Researcher: A tryptophan on a helix, beside a beta strand, marks this site on the [ribosomal protein bS18]-alanine N-acetyltransferase from Desulfobacter sp. The binder is a nanobody, and both chains are numbered sequentially, without an antibody scheme.

The target sequence is: MSNDNARNYAVRHHSPAKSKDIIGYICYRVFSDKMHILKVAVALEWRGKGIASWLINACLKRTVKIGVGAAFLEVRCSSISAVKLYLKLGFDIVEKRKNYYLNPKEDASVMTRTLKEES

The starting nanobody is: DVQLVESGGGLVNPGGSLRLSCAASGRTISTSSMGWFRQAPGKEREFVVAINGGGLYIDAVSLEGRFTISRDNAKNTVYLQINSLRPEDTAVYYCASGVSRDPGGPLDDFDADYWGQGTLVTVSS

A model of the two together, with the target as the first chain:
Amino acid sequence: MSNDNARNYAVRHHSPAKSKDIIGYICYRVFSDKMHILKVAVALEWRGKGIASWLINACLKRTVKIGVGAAFLEVRCSSISAVKLYLKLGFDIVEKRKNYYLNPKEDASVMTRTLKEES
Amino acid sequence: DVQLVESGGGLVNPGGSLRLSCAASGRTISTSSMGWFRQAPGKEREFVVAINGGGLYIDAVSLEGRFTISRDNAKNTVYLQINSLRPEDTAVYYCASGVSRDPGGPLDDFDADYWGQGTLVTVSS
């Protein structure tokens, strides 16, 4: 079953003939005062262009405006580029969860960021 | 002075289509993030679609691709094409423009600093 509270946003290339082409995607949910980022993906040919950062930042700013105080996520410990991305975005590693991932088995880094509304 | 003026709202039948316009003045939209939001009676304002200065756009997947943003740089105008209209699409639709710290780049923010007055779309039942 899909998560009923999930928010899904797609990044597309502006093309009249190919409006279905998805180049990036984010899925997250909000519960209590926290944002849980569930998935971020960018098509291979579009990687390295700042699209993931742009998408994550846009969603963080929107959730701050509705009163969300923190964001968190899990990422494979071996996903060095993803960990570096989240560190640059102000997340900190706060926990490891042993054998969180399967196929293959791997620990997760749990990363969090405190969110504050700017005035 | 940045001003955004929406037009094109009105009463439409279910299943129909409507194109909203947002004429901008006081800034060039080709280098800005532009977006559309809507607010139904008694509900919080919600995001519909946005386009950044680099030509990429974001939509909510739950809207099933029925909402398409486009822009005409020569007219400094953005459009919202709404297809397959449903009664739940009844809302005031707002055009919004963000102030970009990196204009035209993929790092443009969705943060909307300027808003139009809104245009009412009513879908009859």
């Amino acid at each position: 079953m899909s998560n009923d509270n999930a928010r899904n946003y797609a990044v597309r290339h502006h093309s009249p003939a190919k409006s279905k082409d998805i180049i990036g995607y984010i899925c997250y949910r909000v519960f209590s005062d926290k944002m849980h980022i569930l998935k971020v993906a960018v098509a291979l040919e579009w990687r390295g262009k700042g699209i993931a950062s742009w998408l994550i930042n846009a969603c963080l700013k929107r959730t701050v405006k509705i009163g969300v105080g923190a964001a968190f996520l899990e990422v494979r410990c071996s996903s060095i580029s993803a960990v570096k991305l989240y560190l640059k975005l102000g997340f900190d590693i706060v926990e490891k969860r042993k054998n969180y991932y399967l196929n293959p088995k791997e620990d997760a880094s749990v990363m969090t960021r405190t969110l504050k509304e700017e005035s | 002075d940045v001003q955004l003026v929406e037009s094109g709202g009105g009463l439409v039948n279910p299943g129909g289509s409507l194109r909203l316009s947002c004429a901008a003045s006081g800034r060039t939209i080709s280098t800005s993030s532009m977006g559309w939001f809507r607010q139904a009676p008694g509900k919080e304002r919600e995001f519909v679609v946005a386009i950044n200065g680099g030509g990429l756009y974001i939509d909510a997947v739950s809207l099933e691709g029925r909402f398409t943003i486009s822009r005409d740089n020569a007219k400094n105008t953005v459009y919202l094409q709404i297809n397959s209209l449903r009664p739940e699409d009844t809302a005031v639709y707002y055009c919004a423009s963000g102030v970009s710290r990196d204009p035209g780049g993929p790092l443009d923010d969705f943060d909307a600093d300027y808003w139009g007055q809104g245009t009412l779309v009513t879908v009859s039942s």

How do they meet?

Modeller: The structures and binding effects are all computed, and would need experiments to confirm them. The binder's CDR2 and neighbouring framework form backbone hydrogen bonds with target Asn8, Ala10, Arg12 and His14. CDR3 lies against the target helix carrying that tryptophan, Trp54, along with Lys61, Arg62 and Lys65.

Researcher: In CDR3, Phe110 rests against target Trp54 and Ala58. Is the F110Y variant predicted to be a stronger binder than the start?

Modeller: No, about equivalent, so the start remains the current lead. Tyr110 lies against target Arg62 and Lys65 instead, apparently an even trade.

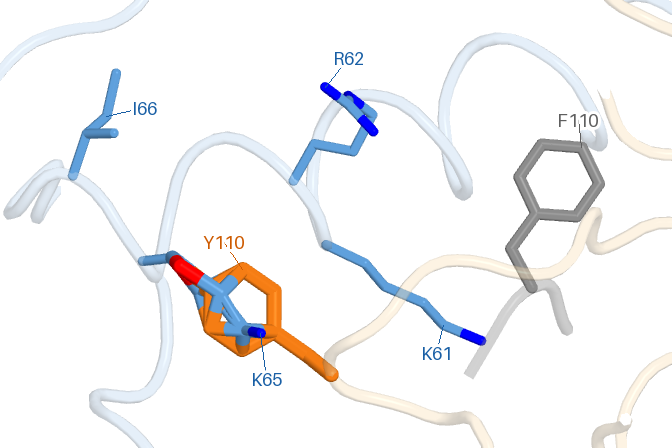
F110Y, with the old binder laid onto the new pose, shows the old side chain in gray, the new in orange and target Lys61, Arg62, Lys65 and Ile66 in blue. Here and below, any dashes link polar atoms that lie close in one sampled model; the description keeps to bonds found in a majority of the models.

Researcher: Tyr57 in CDR2 pairs its backbone with target Arg12 and touches Arg12, His13 and His14. Is Y57T predicted to be deleterious to binding?

Modeller: No; it is advantageous in the model, and this variant becomes the current lead. Thr57 keeps the backbone bond without the ring's contacts, while binder Leu56 loses touch with target Ile23. Threonine favors extended backbones, which may suit the strand pairing.

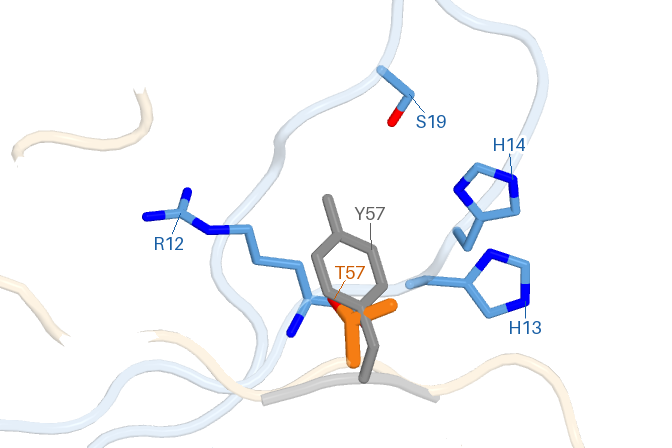
Y57T is shown beside target Arg12, His13 and His14.

Researcher: In CDR3, Gly105 grazes target Trp54, Pro106 rests on it and makes a backbone hydrogen bond to it, and Asp111 forms a salt bridge with target Lys65. Would one anticipate weaker binding with G105Y, P106F and D111N together?

Modeller: Yes, far weaker binding is anticipated, and the lead stays. The variant cannot be placed reliably on the target, so there are no contacts to show which substitution is responsible.

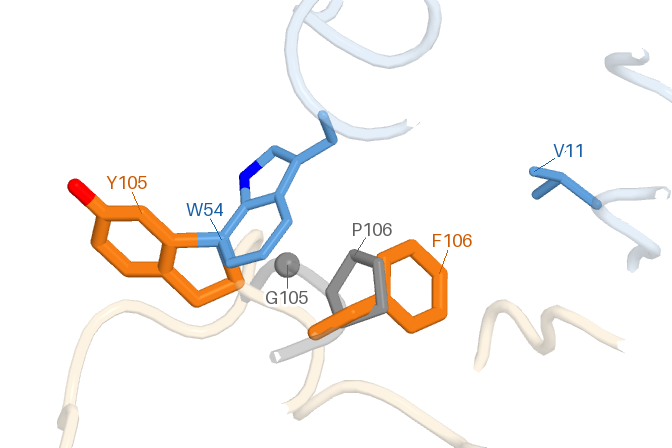
P106F and G105Y are shown with target Val11 and Trp54.

Researcher: Take G105Y alone, replacing the glycine that skims target Trp54. Is this variant modelled to bind more tightly than the current lead?

Modeller: Yes, tighter binding is predicted, and G105Y is carried forward. Tyr105 hydrogen-bonds to the backbone of target Lys49 and lies against Ile51 and Trp54. Its ring probably covers hydrophobic surface that glycine leaves open.

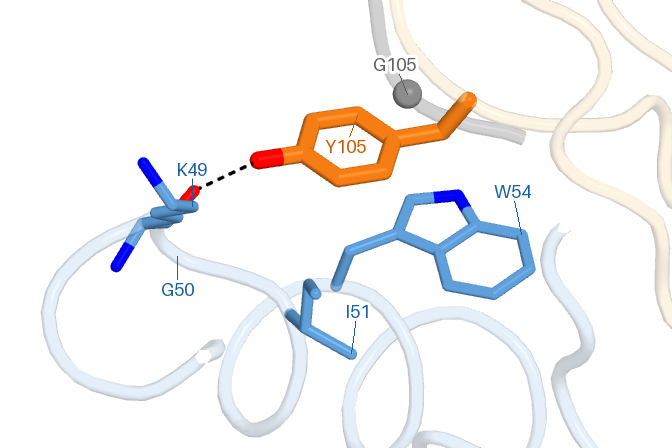
G105Y is shown among target Lys49, Gly50, Ile51 and Trp54.

Researcher: G54H, G55E and Y105E replace that tyrosine and two CDR2 glycines. Binder Gly54 brushes target His13, and Gly55 pairs its backbone with target His14. Is this variant a stronger predicted binder?

Modeller: No, it is predicted to be weaker and is set aside. Glu55 keeps the backbone bond, but His54 and Glu105 find no lasting contact. Binder Leu56 also loses its packing against target Val11, as does binder Asp59 against target Arg12. Losing the tyrosine ring is a plausible cause, though it is not isolated here.

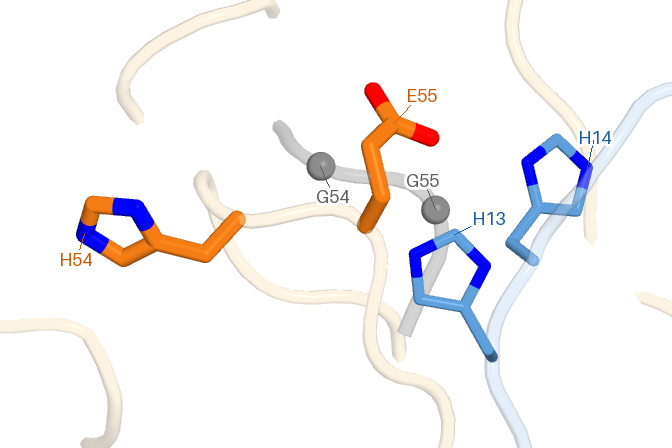
G55E and G54H are shown near target His13 and His14.

Researcher: In the current lead, Pro106 sits against target Trp54. Is P106F alone expected to harm binding?

Modeller: Yes, the predicted harm is large, and the lead is unchanged. No dependable binding arrangement emerges. In this version of the loop, proline may hold a shape that phenylalanine cannot.

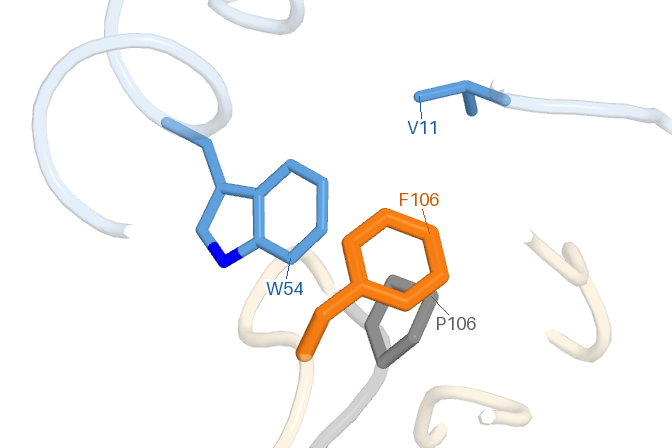
P106F is laid onto the earlier design's pose, beside target Val11 and Trp54.

Researcher: Binder Pro106 touches target Trp54, Asp109 only just reaches target Arg62 and Lys65, and Phe110 now has no stable contact. Would one anticipate a variant with P106D, D109I and F110Y to bind less well?

Modeller: Yes, weaker binding is anticipated, so none is kept. Asp106 hardly reaches Trp54, Ile109 has no consistent partner, and Tyr110 meets target Ala58 and Arg62. Binder Leu107 gains contact with Trp54 while Tyr105 loses it. A charge beside the tryptophan may be unfavorable, but the three effects cannot be separated.

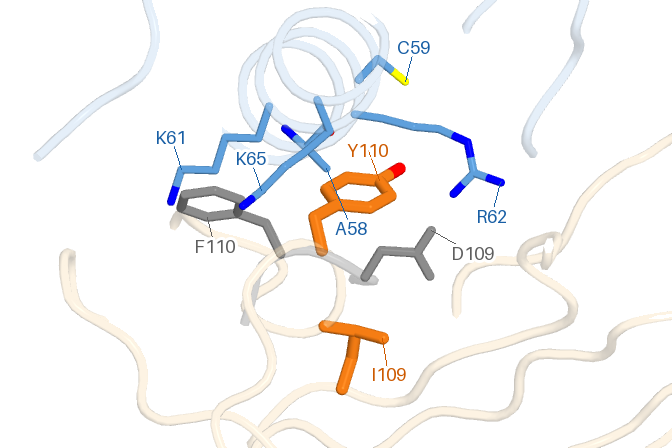
F110Y and D109I are shown along target Ala58, Lys61, Arg62 and Lys65.

Researcher: Asp111 has no persistent target contact in the current lead. Is the D111T variant computed to bind more tightly?

Modeller: No; predicted binding is weaker, and Asp111 stays. Thr111 has no persistent contact either, so contacts do not explain the result. Longer-range attraction between aspartate and the target's basic helix is one possibility.

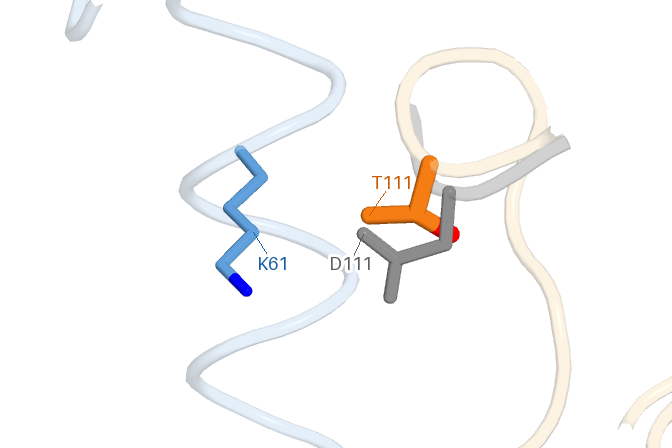
D111T is shown near target Lys61.

Researcher: In CDR3, Asp102 and Gly104 have no regular hold on the target, while Pro106 leans on target Trp54. Do D102N, G104Y and P106F together make a stronger predicted binder?

Modeller: Yes, stronger in the model, and this becomes the current lead. Asn102 still has no regular partner, but Tyr104 lies against target Trp46, Lys49 and Ile51. Phe106 contacts target Val11 and Trp54, with a backbone hydrogen bond to the latter, and binder Leu56 gains target Trp46. Since P106F alone is predicted to be very harmful, its effect depends on its companions. Tyr104 may anchor the loop so that the phenylalanine fits, although Asn102 could also contribute.

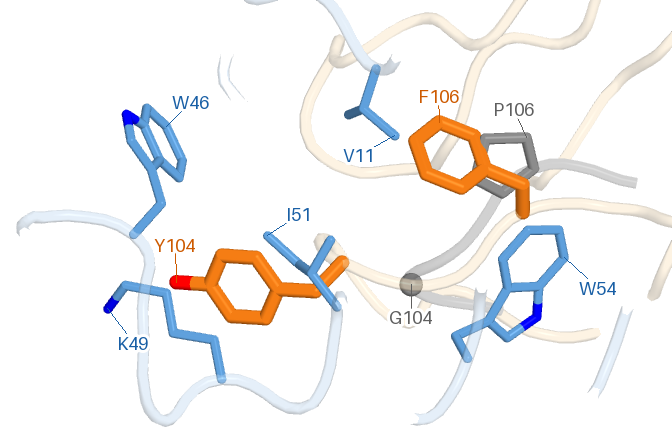
P106F and G104Y are shown with target Val11, Trp46, Lys49, Ile51 and Trp54.

Researcher: F106Y adds a hydroxyl to that ring against target Val11 and Trp54. Is it predicted to be deleterious?

Modeller: Yes, severely so in the model, and Phe106 stays. Tyr106 touches target Lys61 instead. Binder Thr57, Tyr104 and Tyr105 lose packing against target His14, Trp46 and Gly50 respectively, though binder Leu56 gains target Ile51. The hydrophobic spot probably cannot accommodate the hydroxyl, which displaces the ring and disturbs its neighbours.

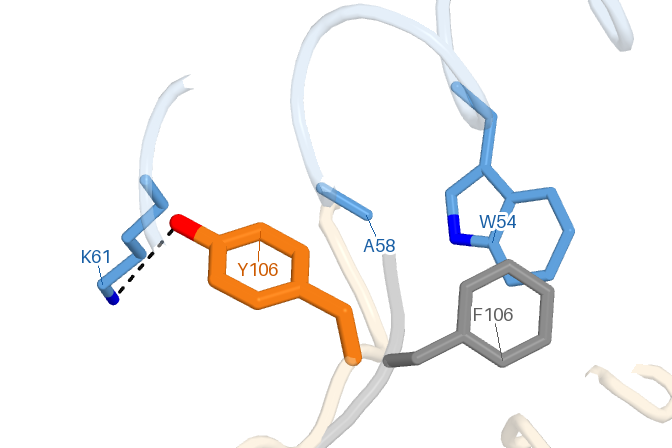
F106Y is shown with the old binder laid onto the new pose, near target Trp54, Ala58 and Lys61.

Researcher: Binder Phe110 now lies along target Lys61, Arg62 and Lys65. Would one anticipate the F110L variant to bind less well?

Modeller: No, comparable binding is anticipated, and the lead keeps Phe110. Leu110 still touches both lysines. Their long hydrocarbon stems may accept an aliphatic partner as readily as a ring.

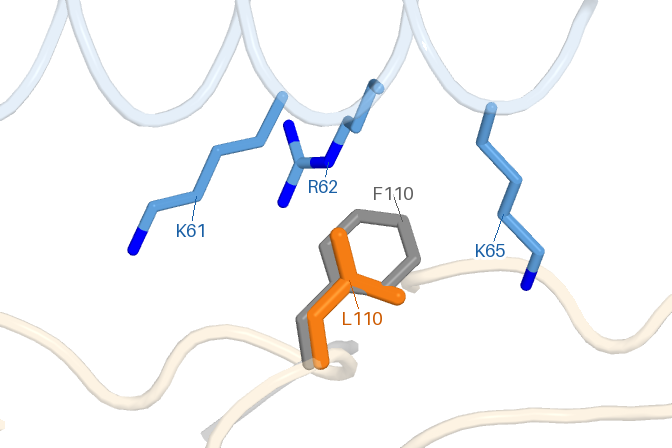
F110L is shown against target Lys61, Arg62 and Lys65.

Researcher: Asp108 in CDR3 touches target Trp54 and forms a salt bridge with Lys61. Is the D108V variant expected to bind more tightly?

Modeller: No; computed binding is weaker, so it is dropped. Val108 keeps the Trp54 contact but has no salt bridge. Binder Thr57, Tyr104 and Tyr105 again lose packing against target His14, Trp46 and Gly50. Valine seems to give up the charge pair without adding enough surface in return.

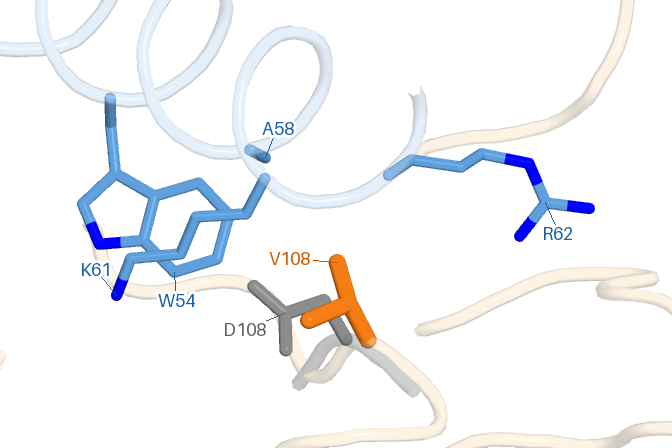
D108V is shown with target Trp54, Ala58, Lys61 and Arg62.

Researcher: In CDR2, Leu56 nestles among target Val11, His13, Ile23 and Trp46. Binder Thr57 pairs with the backbone of target Arg12 and now touches and hydrogen-bonds to His14. Leu107 in CDR3 skims target Trp54. Do L56I, T57I and L107V give a stronger predicted binder?

Modeller: No, a far weaker one is predicted, and the lead stands. The model finds no trustworthy placement. Altered branching at binder position 56 or loss of the threonine hydroxyl could matter, but this variant isolates neither.

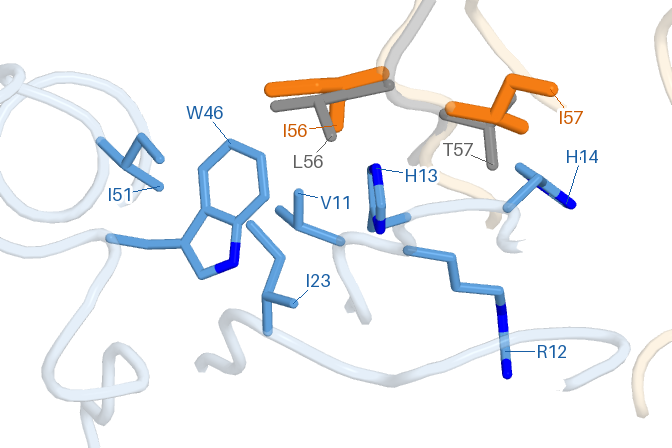
L56I and T57I are laid onto the earlier design's pose, among target Val11, Arg12, His13, His14, Ile23 and Trp46.

Researcher: D108W puts a large ring in place of the aspartate that meets target Trp54 and Lys61. Is it deleterious to modelled binding?

Modeller: No, it is predicted to be about neutral, and Asp108 is retained. Trp108 spreads over target Tyr9, Trp54, Ala58 and Arg62. The salt bridge goes, along with binder Tyr105's contact with target Gly50 and binder Phe106's backbone bond to Trp54. Unlike valine, tryptophan may bury enough surface to offset its losses.

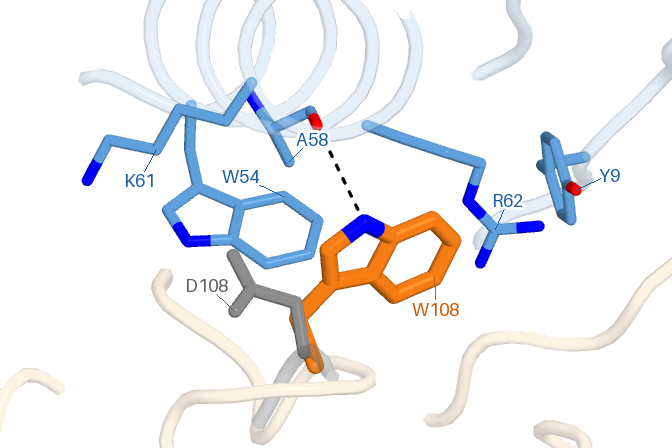
D108W is shown among target Tyr9, Trp54, Ala58, Lys61 and Arg62.

Researcher: L56V shortens the CDR2 leucine that reaches target Val11, His13, Ile23 and Trp46. Would one anticipate weaker binding?

Modeller: Yes, much weaker binding is anticipated, so Leu56 stays. The complex has no reliable predicted arrangement. Valine is shorter and branches nearer the backbone, so it probably cannot fill the same space. The earlier variant containing L56I is consistent with that reading.

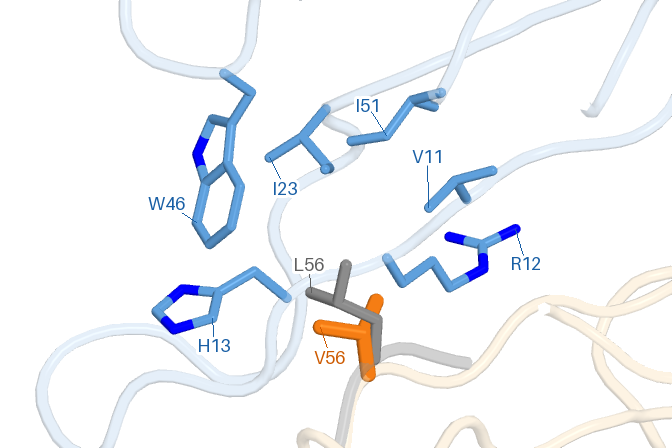
L56V is laid onto the earlier design's pose, near target Val11, His13, Ile23, Trp46 and Ile51.

Researcher: Asp109 in CDR3 now forms a salt bridge with target Arg62. Is the D109E variant predicted to bind more tightly than the current lead?

Modeller: Yes, it binds more tightly in the model and takes the lead. Glu109 keeps the salt bridge and also lies against Arg62. The extra methylene probably adds reach and contact while preserving the charge.

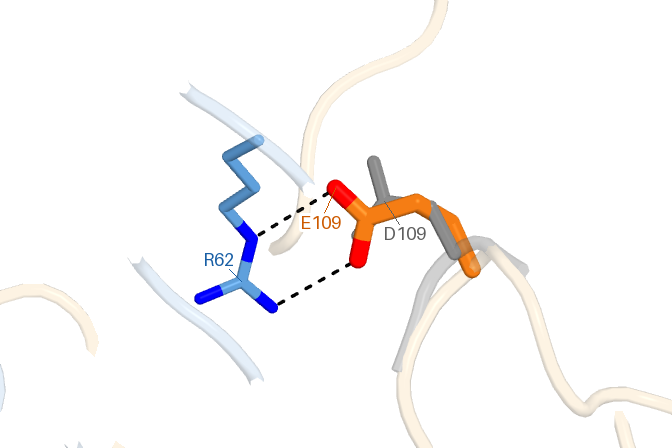
D109E is shown beside target Arg62.

Researcher: Which design comes out best overall?

Modeller: The one carrying Y57T, D102N, G104Y, G105Y, P106F and D109E. It is predicted to bind far better than the start, and its interface is modelled with confidence.

Its sequence is: DVQLVESGGGLVNPGGSLRLSCAASGRTISTSSMGWFRQAPGKEREFVVAINGGGLTIDAVSLEGRFTISRDNAKNTVYLQINSLRPEDTAVYYCASGVSRNPYYFLDEFDADYWGQGTLVTVSS

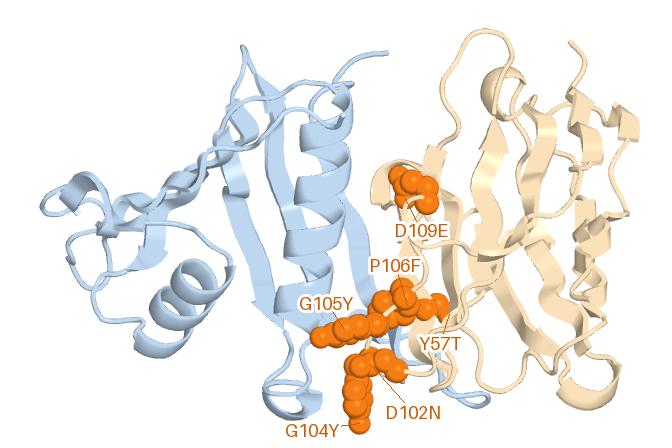
The whole final complex shows the target in pale blue and the binder in pale orange, with side chains that differ from the start as orange spheres.

Researcher: What does this target want from a binder?

Modeller: The predictions favor an extended segment in which binder Thr57, Asp59 and Val61 pair their backbones with target Arg12, Ala10 and Asn8. Threonine is preferred to tyrosine at 57. On either side, binder Leu56 fills a largely hydrophobic patch and Ile58 touches target Tyr9, Val11 and Trp54.

In CDR3, they favor the aromatic run of Tyr104, Tyr105 and Phe106 over target Trp46, Ile51, Trp54 and Val11, with Phe106 succeeding only alongside Asn102 and Tyr104. Acidic side chains at binder positions 108, 109 and 111 suit target Lys61 and Arg62, with glutamate preferred at 109. Tryptophan is an even exchange at 108, and position 110 tolerates tyrosine or leucine in the designs where each appears.

The predictions argue against shortening binder Leu56, adding a hydroxyl to Phe106, or replacing Asp108 or Asp111 with a small neutral residue. Acids at binder positions 105 and 106 also look unfavorable, though that evidence comes only from combined substitutions.